# Designing a minibinder for a bacterial ABM domain protein

The surface this binder covers, on a bacterial ABM domain-containing protein, takes in a helix bearing both acidic and nonpolar side chains, a neighbouring proline-containing loop and a few strand residues.

Target sequence: MNEFKTENKPFVLIARIHVKPGNVDQYLEIAAKVDAEVENSEPGMLFHNFDADPSDPLSFTWTEVYKNDAALIAHINNPPVQGYVEQHAELGDGFEIEIYGELGEEAIEAVKALGVPFKHFVTTDVGYVRQSITG

Starting minibinder, 67 residues: PPERWSDFTMEEREEYAEGQRRSGKRLLRAAEEALRAGEISEEEYEKKARAYRKRPLFVAEVVENER

Co-folded model of the target and the binder:
């Protein structure tokens, strides 16, 4: 049985990245490349930043805002993103995912299938999404 | 060197920062050569040059804040 996509339920994903000491310059190059490819091919990725930890030069985060579950599934299946994940396996040694918001079952399973530490912070009764971000 | 920043000695952190300065200079020179050779645009060069200058300064600041 196919699950229907959940529309217009934006959520935030934080990917916590650790890079091997000698590999940061190369890692920043692959991050810039995949960032550009995501911008050009994923209209459902509403915000996509690679940010440095202020006290640890080997630690970084991706901060991502997805339009909905379908956007996350599309991101996971996007070939340049898959290529980046393979390069991370050589250059990095930490990759952990946190998601803040509501997710459907298909999206949860897709993230779990990545095989990295995953923590899902489900929204309480407190929160909102402005209509301008949902389009 | 250790894999985790928290395990670096202050001497190792200072050495890492110096390595980042050297790498930034090397990368900046390579970007200048690529621009002269027509391999990258002026816009691409400016973006790369900003990044290569910024990274060593950021690392130096992290180390300085730990003194």
């Amino acid at each position: 049985m196919n699950e229907f996509k959940t529309e217009n339920k934006p959520f935030v994903l934080i990917a916590r990245i650790h890079v091997k000491p000698g590999n940061v310059d190369q890692y920043l190059e692959i991050a810039a490349k995949v960032d550009a490819e995501v911008e050009n091919s994923e209209p459902g990725m509403l915000f996509h930043n690679f940010d440095a930890d202020p006290s640890d030069p080997l630690s970084f985060t991706w901060t991502e805002v997805y339009k909905n579950d379908a956007a996350l599934i599309a991101h996971i299946n996007n070939p340049p993103v898959q290529g980046y994940v393979e390069q991370h396996a050589e250059l990095g040694d930490g990759f952990e995912i946190e998601i803040y918001g509501e997710l459907g079952e298909e999206a949860i399973e897709a993230v779990k299938a990545l095989g990295v530490p995953f923590k899902h912070f489900v929204t309480t009764d407190v929160g909102y999404v402005r209509q301008s971000i949902t389009g | 060197p250790p894999e985790r920043w928290s395990d670096f000695t202050m001497e190792e952190r200072e050495e890492y920062a110096e390595g980042q300065r050297r790498s930034g200079k090397r990368l900046l020179r390579a970007a200048e050569e690529a621009l002269r050779a027509g391999e990258i645009s002026e816009e691409e060069y400016e973006k790369k040059a900003r990044a290569y200058r910024k990274r060593p300064l950021f690392v130096a600041e992290v180390v300085e804040n730990e003194r």

Every structure and binding effect described here is predicted computationally, not measured.

At the start, binder Trp5, Phe58, Val59 and Val62 gather around the target loop that runs from Asp53 to Leu58. Binder Ser23, Lys48 and Tyr52 make polar contacts with Asp25 or Glu29 on the target helix. All mutations are in the binder, and each variant is built on and compared with the running best, initially the starting design.

## 1. Val62Leu

What is the expected binding outcome of Val62Leu?

Result: Probably improved binding. In the binder's second helix, valine touches target Ser55 and Pro57. The longer leucine also reaches target Asp56, and this wider coverage of the loop may explain the gain, although contacts shift elsewhere too. This variant becomes the running best.

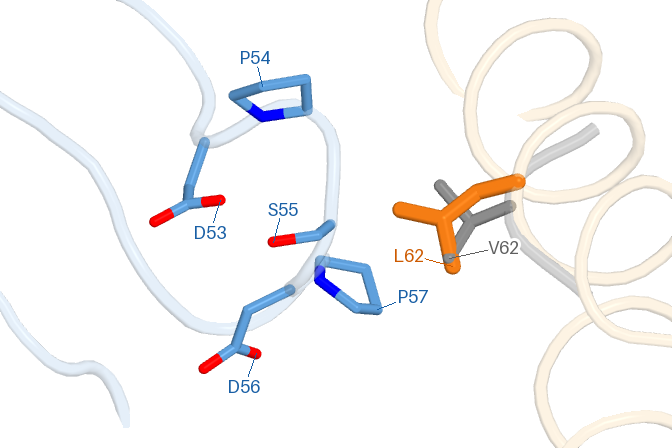
Val62Leu beside target Ser55, Asp56 and Pro57, with the old side chain gray, the new one orange and target residues blue. Here and below, any dashes link polar atoms that lie close in one sampled model; some don't hold up in repeat predictions, and the text doesn't count them.

## 2. Glu3Phe/Tyr16Met

Does Glu3Phe/Tyr16Met affect how the binder binds the target?

Result: It seems to: predicted binding weakens greatly. Glu3, in the binder's opening loop, lies near the like-charged target Asp93, while first-helix Tyr16 rests against target Pro57 and Leu58. The variant cannot be placed reliably on the target. Losing the tyrosine's packing may outweigh any relief of repulsion, but the mutations are not tested separately.

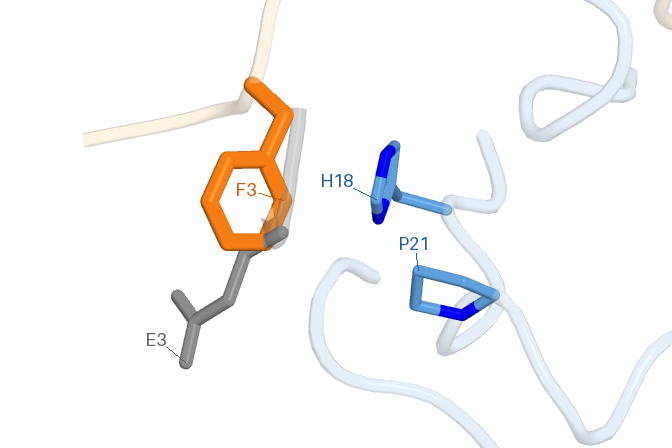
Glu3Phe overlaid on the earlier design's pose, with target His18 and Pro21.

## 3. Tyr16Leu/Leu27His

What is the expected affinity change for the Tyr16Leu/Leu27His variant?

Result: A large predicted decrease. The binder's first helix gives up both the aromatic ring against target Pro57 and Leu58 and the leucine against target Asp25. Either loss could matter, and the modelled complex is too uncertain to show what the replacements do.

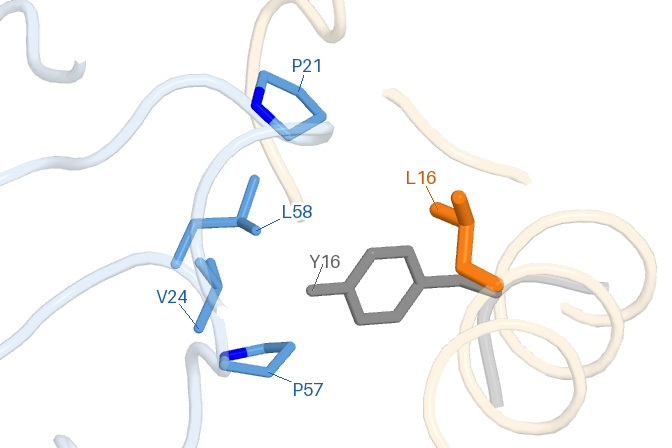
Tyr16Leu overlaid on the earlier design's pose, with target Pro21, Val24, Pro57 and Leu58.

## 4. Glu3Asp/Leu62His

How is the thermodynamic favourability of binding affected by Glu3Asp/Leu62His?

Result: It is predicted to fall sharply. Aspartate keeps the negative charge that sat near target Asp93, while histidine puts a polar ring where leucine covered target Ser55, Asp56 and Pro57. Poorer loop packing is plausible, but no dependable binding arrangement emerges to confirm it.

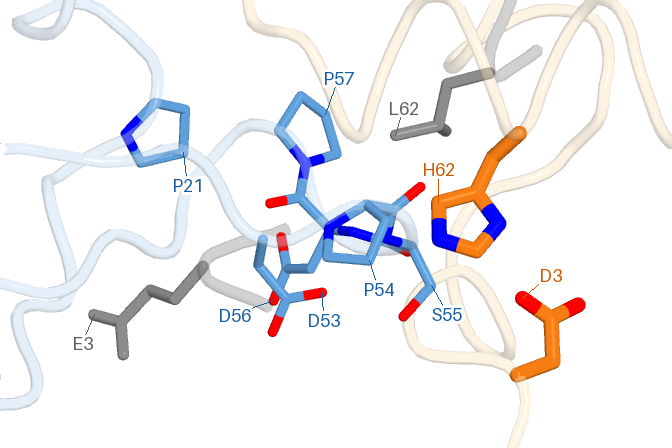
Glu3Asp/Leu62His overlaid on the earlier design's pose, with target Pro21 and Asp53 through Pro57.

## 5. Tyr16Met/Gln20Asn

What binding outcome is expected from Tyr16Met/Gln20Asn?

Result: Probably much diminished binding. In the binder's first helix, the ring against target Pro57 and Leu58 is removed, and Gln20, which only grazes target Asp25, is shortened. The new contacts are uncertain. Every variant lacking Tyr16 fares badly, suggesting that its ring matters, though each carries a second mutation.

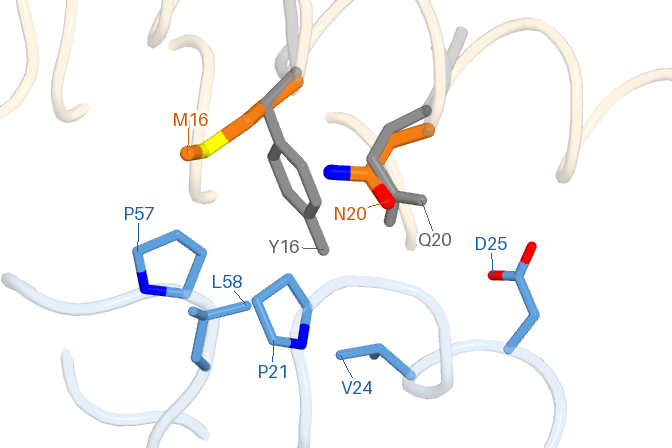
Tyr16Met/Gln20Asn overlaid on the earlier design's pose, with target Asp25, Pro57 and Leu58.

## 6. Phe58His

Does Phe58His alter binding to the target?

Result: Apparently so: modelled binding is far weaker. Phenylalanine in the binder's second helix lies against target Ala52, Pro54 and Pro57, whereas the smaller, more polar histidine keeps only Pro54. Binder Lys48 and Tyr52 also let go of target Glu29. A new salt bridge from binder Arg55 to target Asp25 does not seem to compensate.

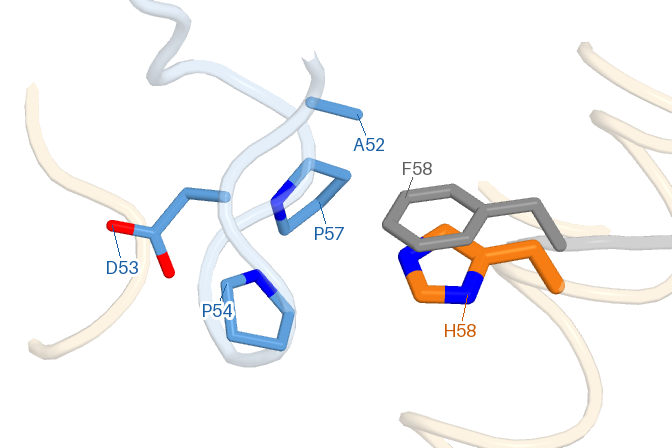
Phe58His beside target Ala52, Asp53, Pro54 and Pro57.

## 7. Leu27His/Leu62Lys

What affinity change is expected for Leu27His/Leu62Lys?

Result: A steep computed decrease. The binder leucines that touch target Asp25 and the loop around target Pro57 both become more polar. Lost nonpolar packing is a reasonable inference, but the binder's placement is unreliable and neither mutation can be singled out.

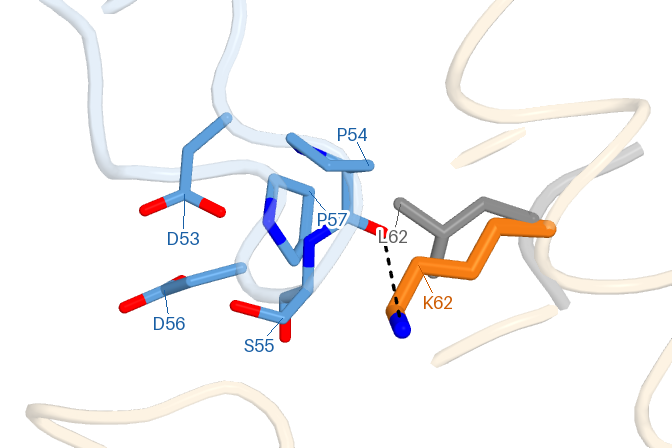
Leu62Lys beside target Asp53 through Pro57.

## 8. Pro2Arg

How does Pro2Arg affect the favourability of binding?

Result: It drops greatly in the prediction. Pro2, in the binder's opening loop, only brushes target Pro21, and the variant has no trustworthy bound position, so contacts do not explain the result. Proline's rigidity may help position that loop.

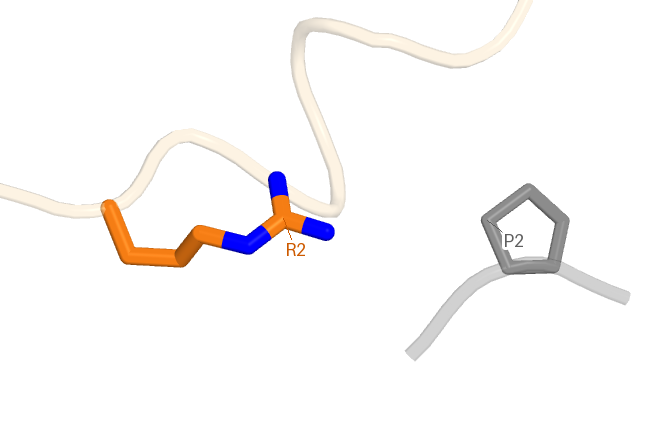
Pro2Arg overlaid on the earlier design's pose, with no target residue close enough to draw.

## 9. Arg55Tyr/Phe58His

What is the expected binding outcome of Arg55Tyr/Phe58His?

Result: Probably improved binding. In the binder's second helix, Tyr55 keeps arginine's contacts with target Val24, Leu28 and Pro57, including the hydrogen bond to the Pro57 backbone, and adds target Phe60. Binder His58 stays on target Pro54, trading packing on target Ala52 and Pro57 for a hydrogen bond to the target Asp53 backbone. Elsewhere, binder Gln20, Glu44 and Lys47 engage target Asp25, Lys33 and Ala32 respectively, while binder Tyr52 leaves target Glu29.

Since Phe58His alone fares badly, the tyrosine makes the difference, probably because its ring suits this nonpolar patch. Whether histidine beats phenylalanine alongside it is untested. Both mutations carry forward.

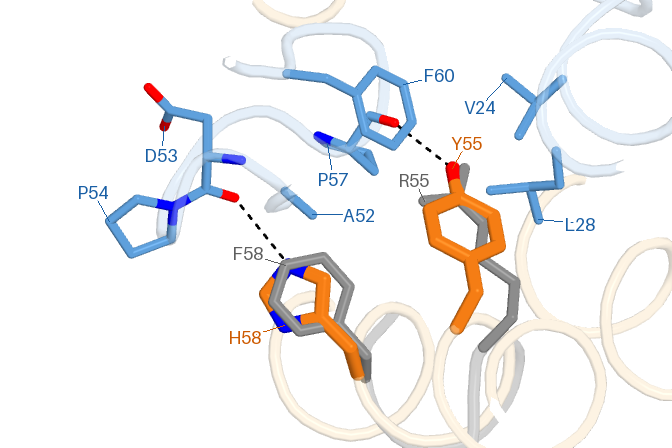
Arg55Tyr/Phe58His with target Val24, Leu28, Asp53, Pro54, Pro57 and Phe60.

## 10. Arg36Glu

Does Arg36Glu affect how the binder binds the target?

Result: It doesn't appear to: predicted binding is about the same. Neither side chain at this first-helix position keeps a stable contact with the target, which probably explains why reversing the charge is tolerated. The running best retains Arg36.

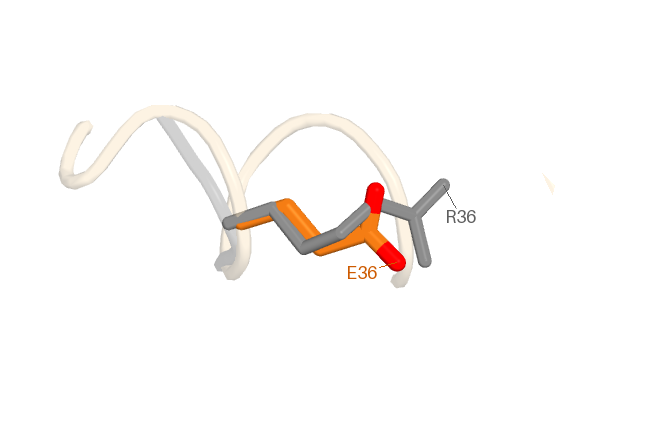
Arg36Glu, with no target residue close enough to draw.

## 11. Trp5Phe/Glu66Ser

What is the expected affinity change for Trp5Phe/Glu66Ser?

Result: A large predicted decrease. Trp5 in the binder's opening loop spans target Asp56 and Pro57, but phenylalanine reaches only Pro57. At the end of the second helix, serine loses glutamate's glancing contact with target Ser55. The smaller ring is the likelier cause, though it is not tested alone.

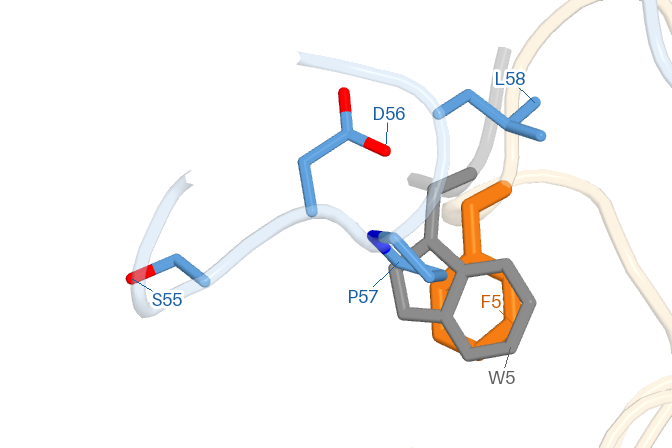
Trp5Phe beside target Ser55, Asp56, Pro57 and Leu58.

## 12. Leu62Val

How is the thermodynamic favourability of binding affected by Leu62Val?

Result: It is predicted to go up. In the running best, leucine no longer reaches target Asp56, and valine touches the same target Ser55 and Pro57. Binder Trp5 regains target Leu58, and binder Val59 regains target Pro57. This reverses the first variant, suggesting that the preferred size here depends on binder positions 55 and 58. Val62 carries forward.

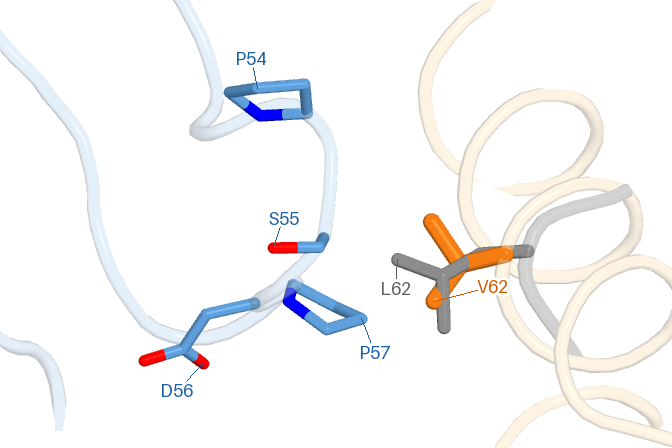
Leu62Val beside target Pro54, Ser55, Asp56 and Pro57.

## 13. Tyr55Arg/Val62Ala

What binding outcome is expected from Tyr55Arg/Val62Ala?

Result: Probably greatly diminished binding. Arginine keeps the hydrogen bond to the target Pro57 backbone but loses target Leu28 and Phe60, while alanine keeps target Pro57 and loses Ser55. Thinner packing at either site may contribute, despite hydrogen bonds gained elsewhere.

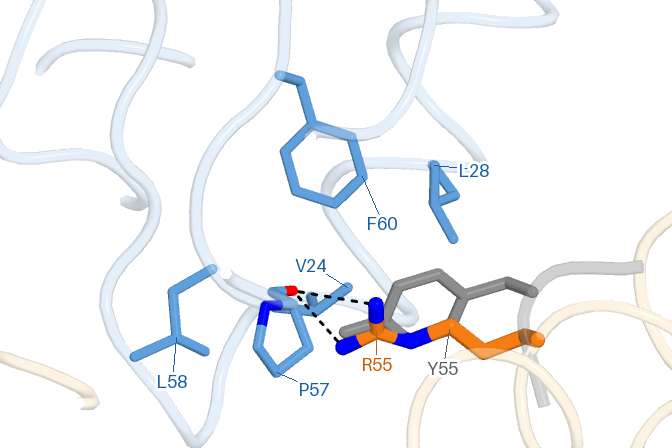
Tyr55Arg with target Val24, Leu28, Pro57 and Phe60.

## 14. Glu44Thr

Does Glu44Thr change binding to the target?

Result: It seems to: computed binding weakens. Glu44 in the binder's second helix leans on target Lys33, whereas threonine merely skims target Ala36. Binder Glu43 and Lys48 also lose packing. Glutamate's length, and perhaps its charge, may suit the lysine better.

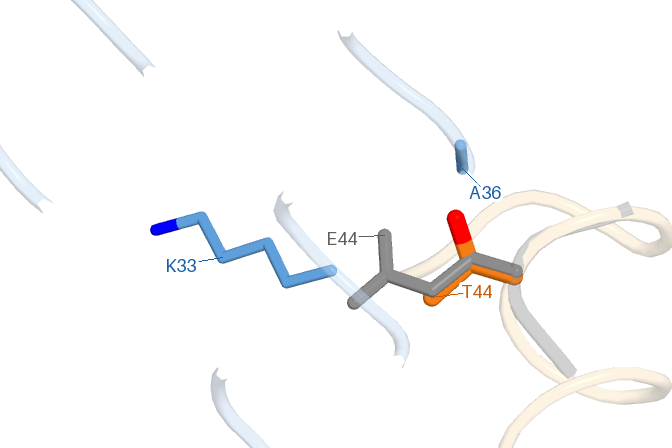
Glu44Thr beside target Lys33 and Ala36.

## 15. Ala51Val

What affinity change is expected for Ala51Val?

Result: A predicted decrease. Alanine in the binder's second helix hardly reaches target Leu28, while valine packs against it. Binder Tyr52 regains target Glu29, but binder Trp5 loses target Leu58 and binder Glu43 loses target Ala36. The added bulk may shift the binder at the expense of the wider fit.

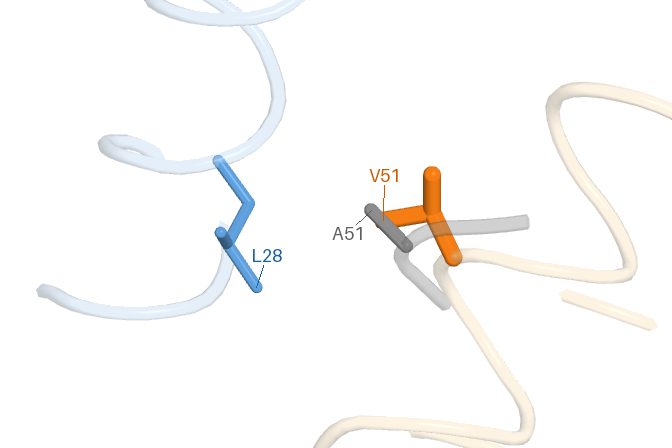
Ala51Val beside target Leu28.

## 16. Glu44Gln

How does Glu44Gln affect the favourability of binding?

Result: It is predicted to go down. Glutamine loses the contact with target Lys33 and only grazes target Ala36, while binder Trp5 and Lys48 lose some packing. Because glutamine is about glutamate's size, this and the threonine result suggest that the negative charge matters.

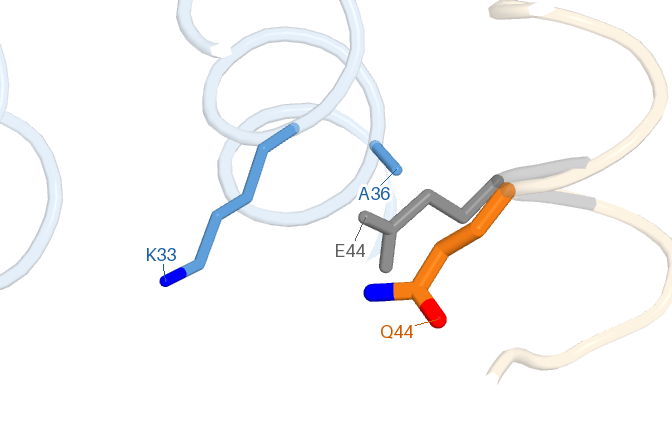
Glu44Gln beside target Lys33 and Ala36.

## What this target wants from a binder

The overall best is variant 12, which differs from the starting design by Arg55Tyr/Phe58His and is predicted to bind far better.

Final sequence: PPERWSDFTMEEREEYAEGQRRSGKRLLRAAEEALRAGEISEEEYEKKARAYRKYPLHVAEVVENER

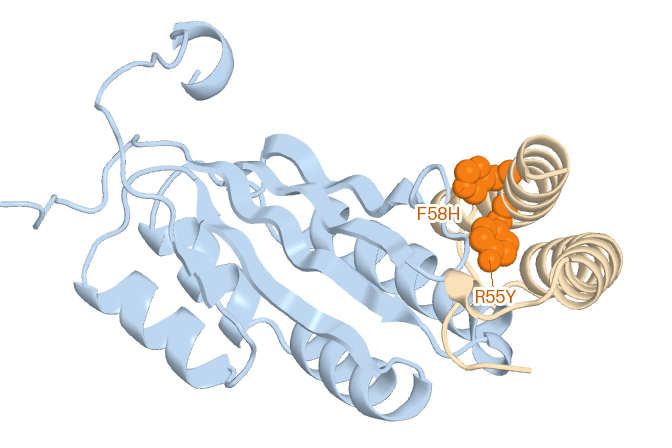
The final complex, with the target pale blue, the binder pale orange and the Arg55Tyr/Phe58His side chains as orange spheres.

The predictions favor close packing around target Pro57. Tyrosine at binder position 55 bonds to that residue's backbone while covering target Val24, Leu28 and Phe60. In its company, binder His58 bonds to the target Asp53 backbone, and compact valine suits binder position 62. The large rings of binder Trp5 and Tyr16 appear worth keeping, though that evidence comes from paired mutations.

Along the target helix, the predictions favor complementary polar groups: binder Glu44 beside target Lys33, binder Lys47 with target Asp35 and Glu39, binder Lys48 with target Glu29, and binder Gln20 and Ser23 with target Asp25. Of these, only Glu44 is tested alone.

In the binder, the predictions argue against His58 without Tyr55, a neutral residue at 44, extra bulk at 51 and arginine in place of Pro2. Less directly, they also discourage polar side chains at 27 and 62.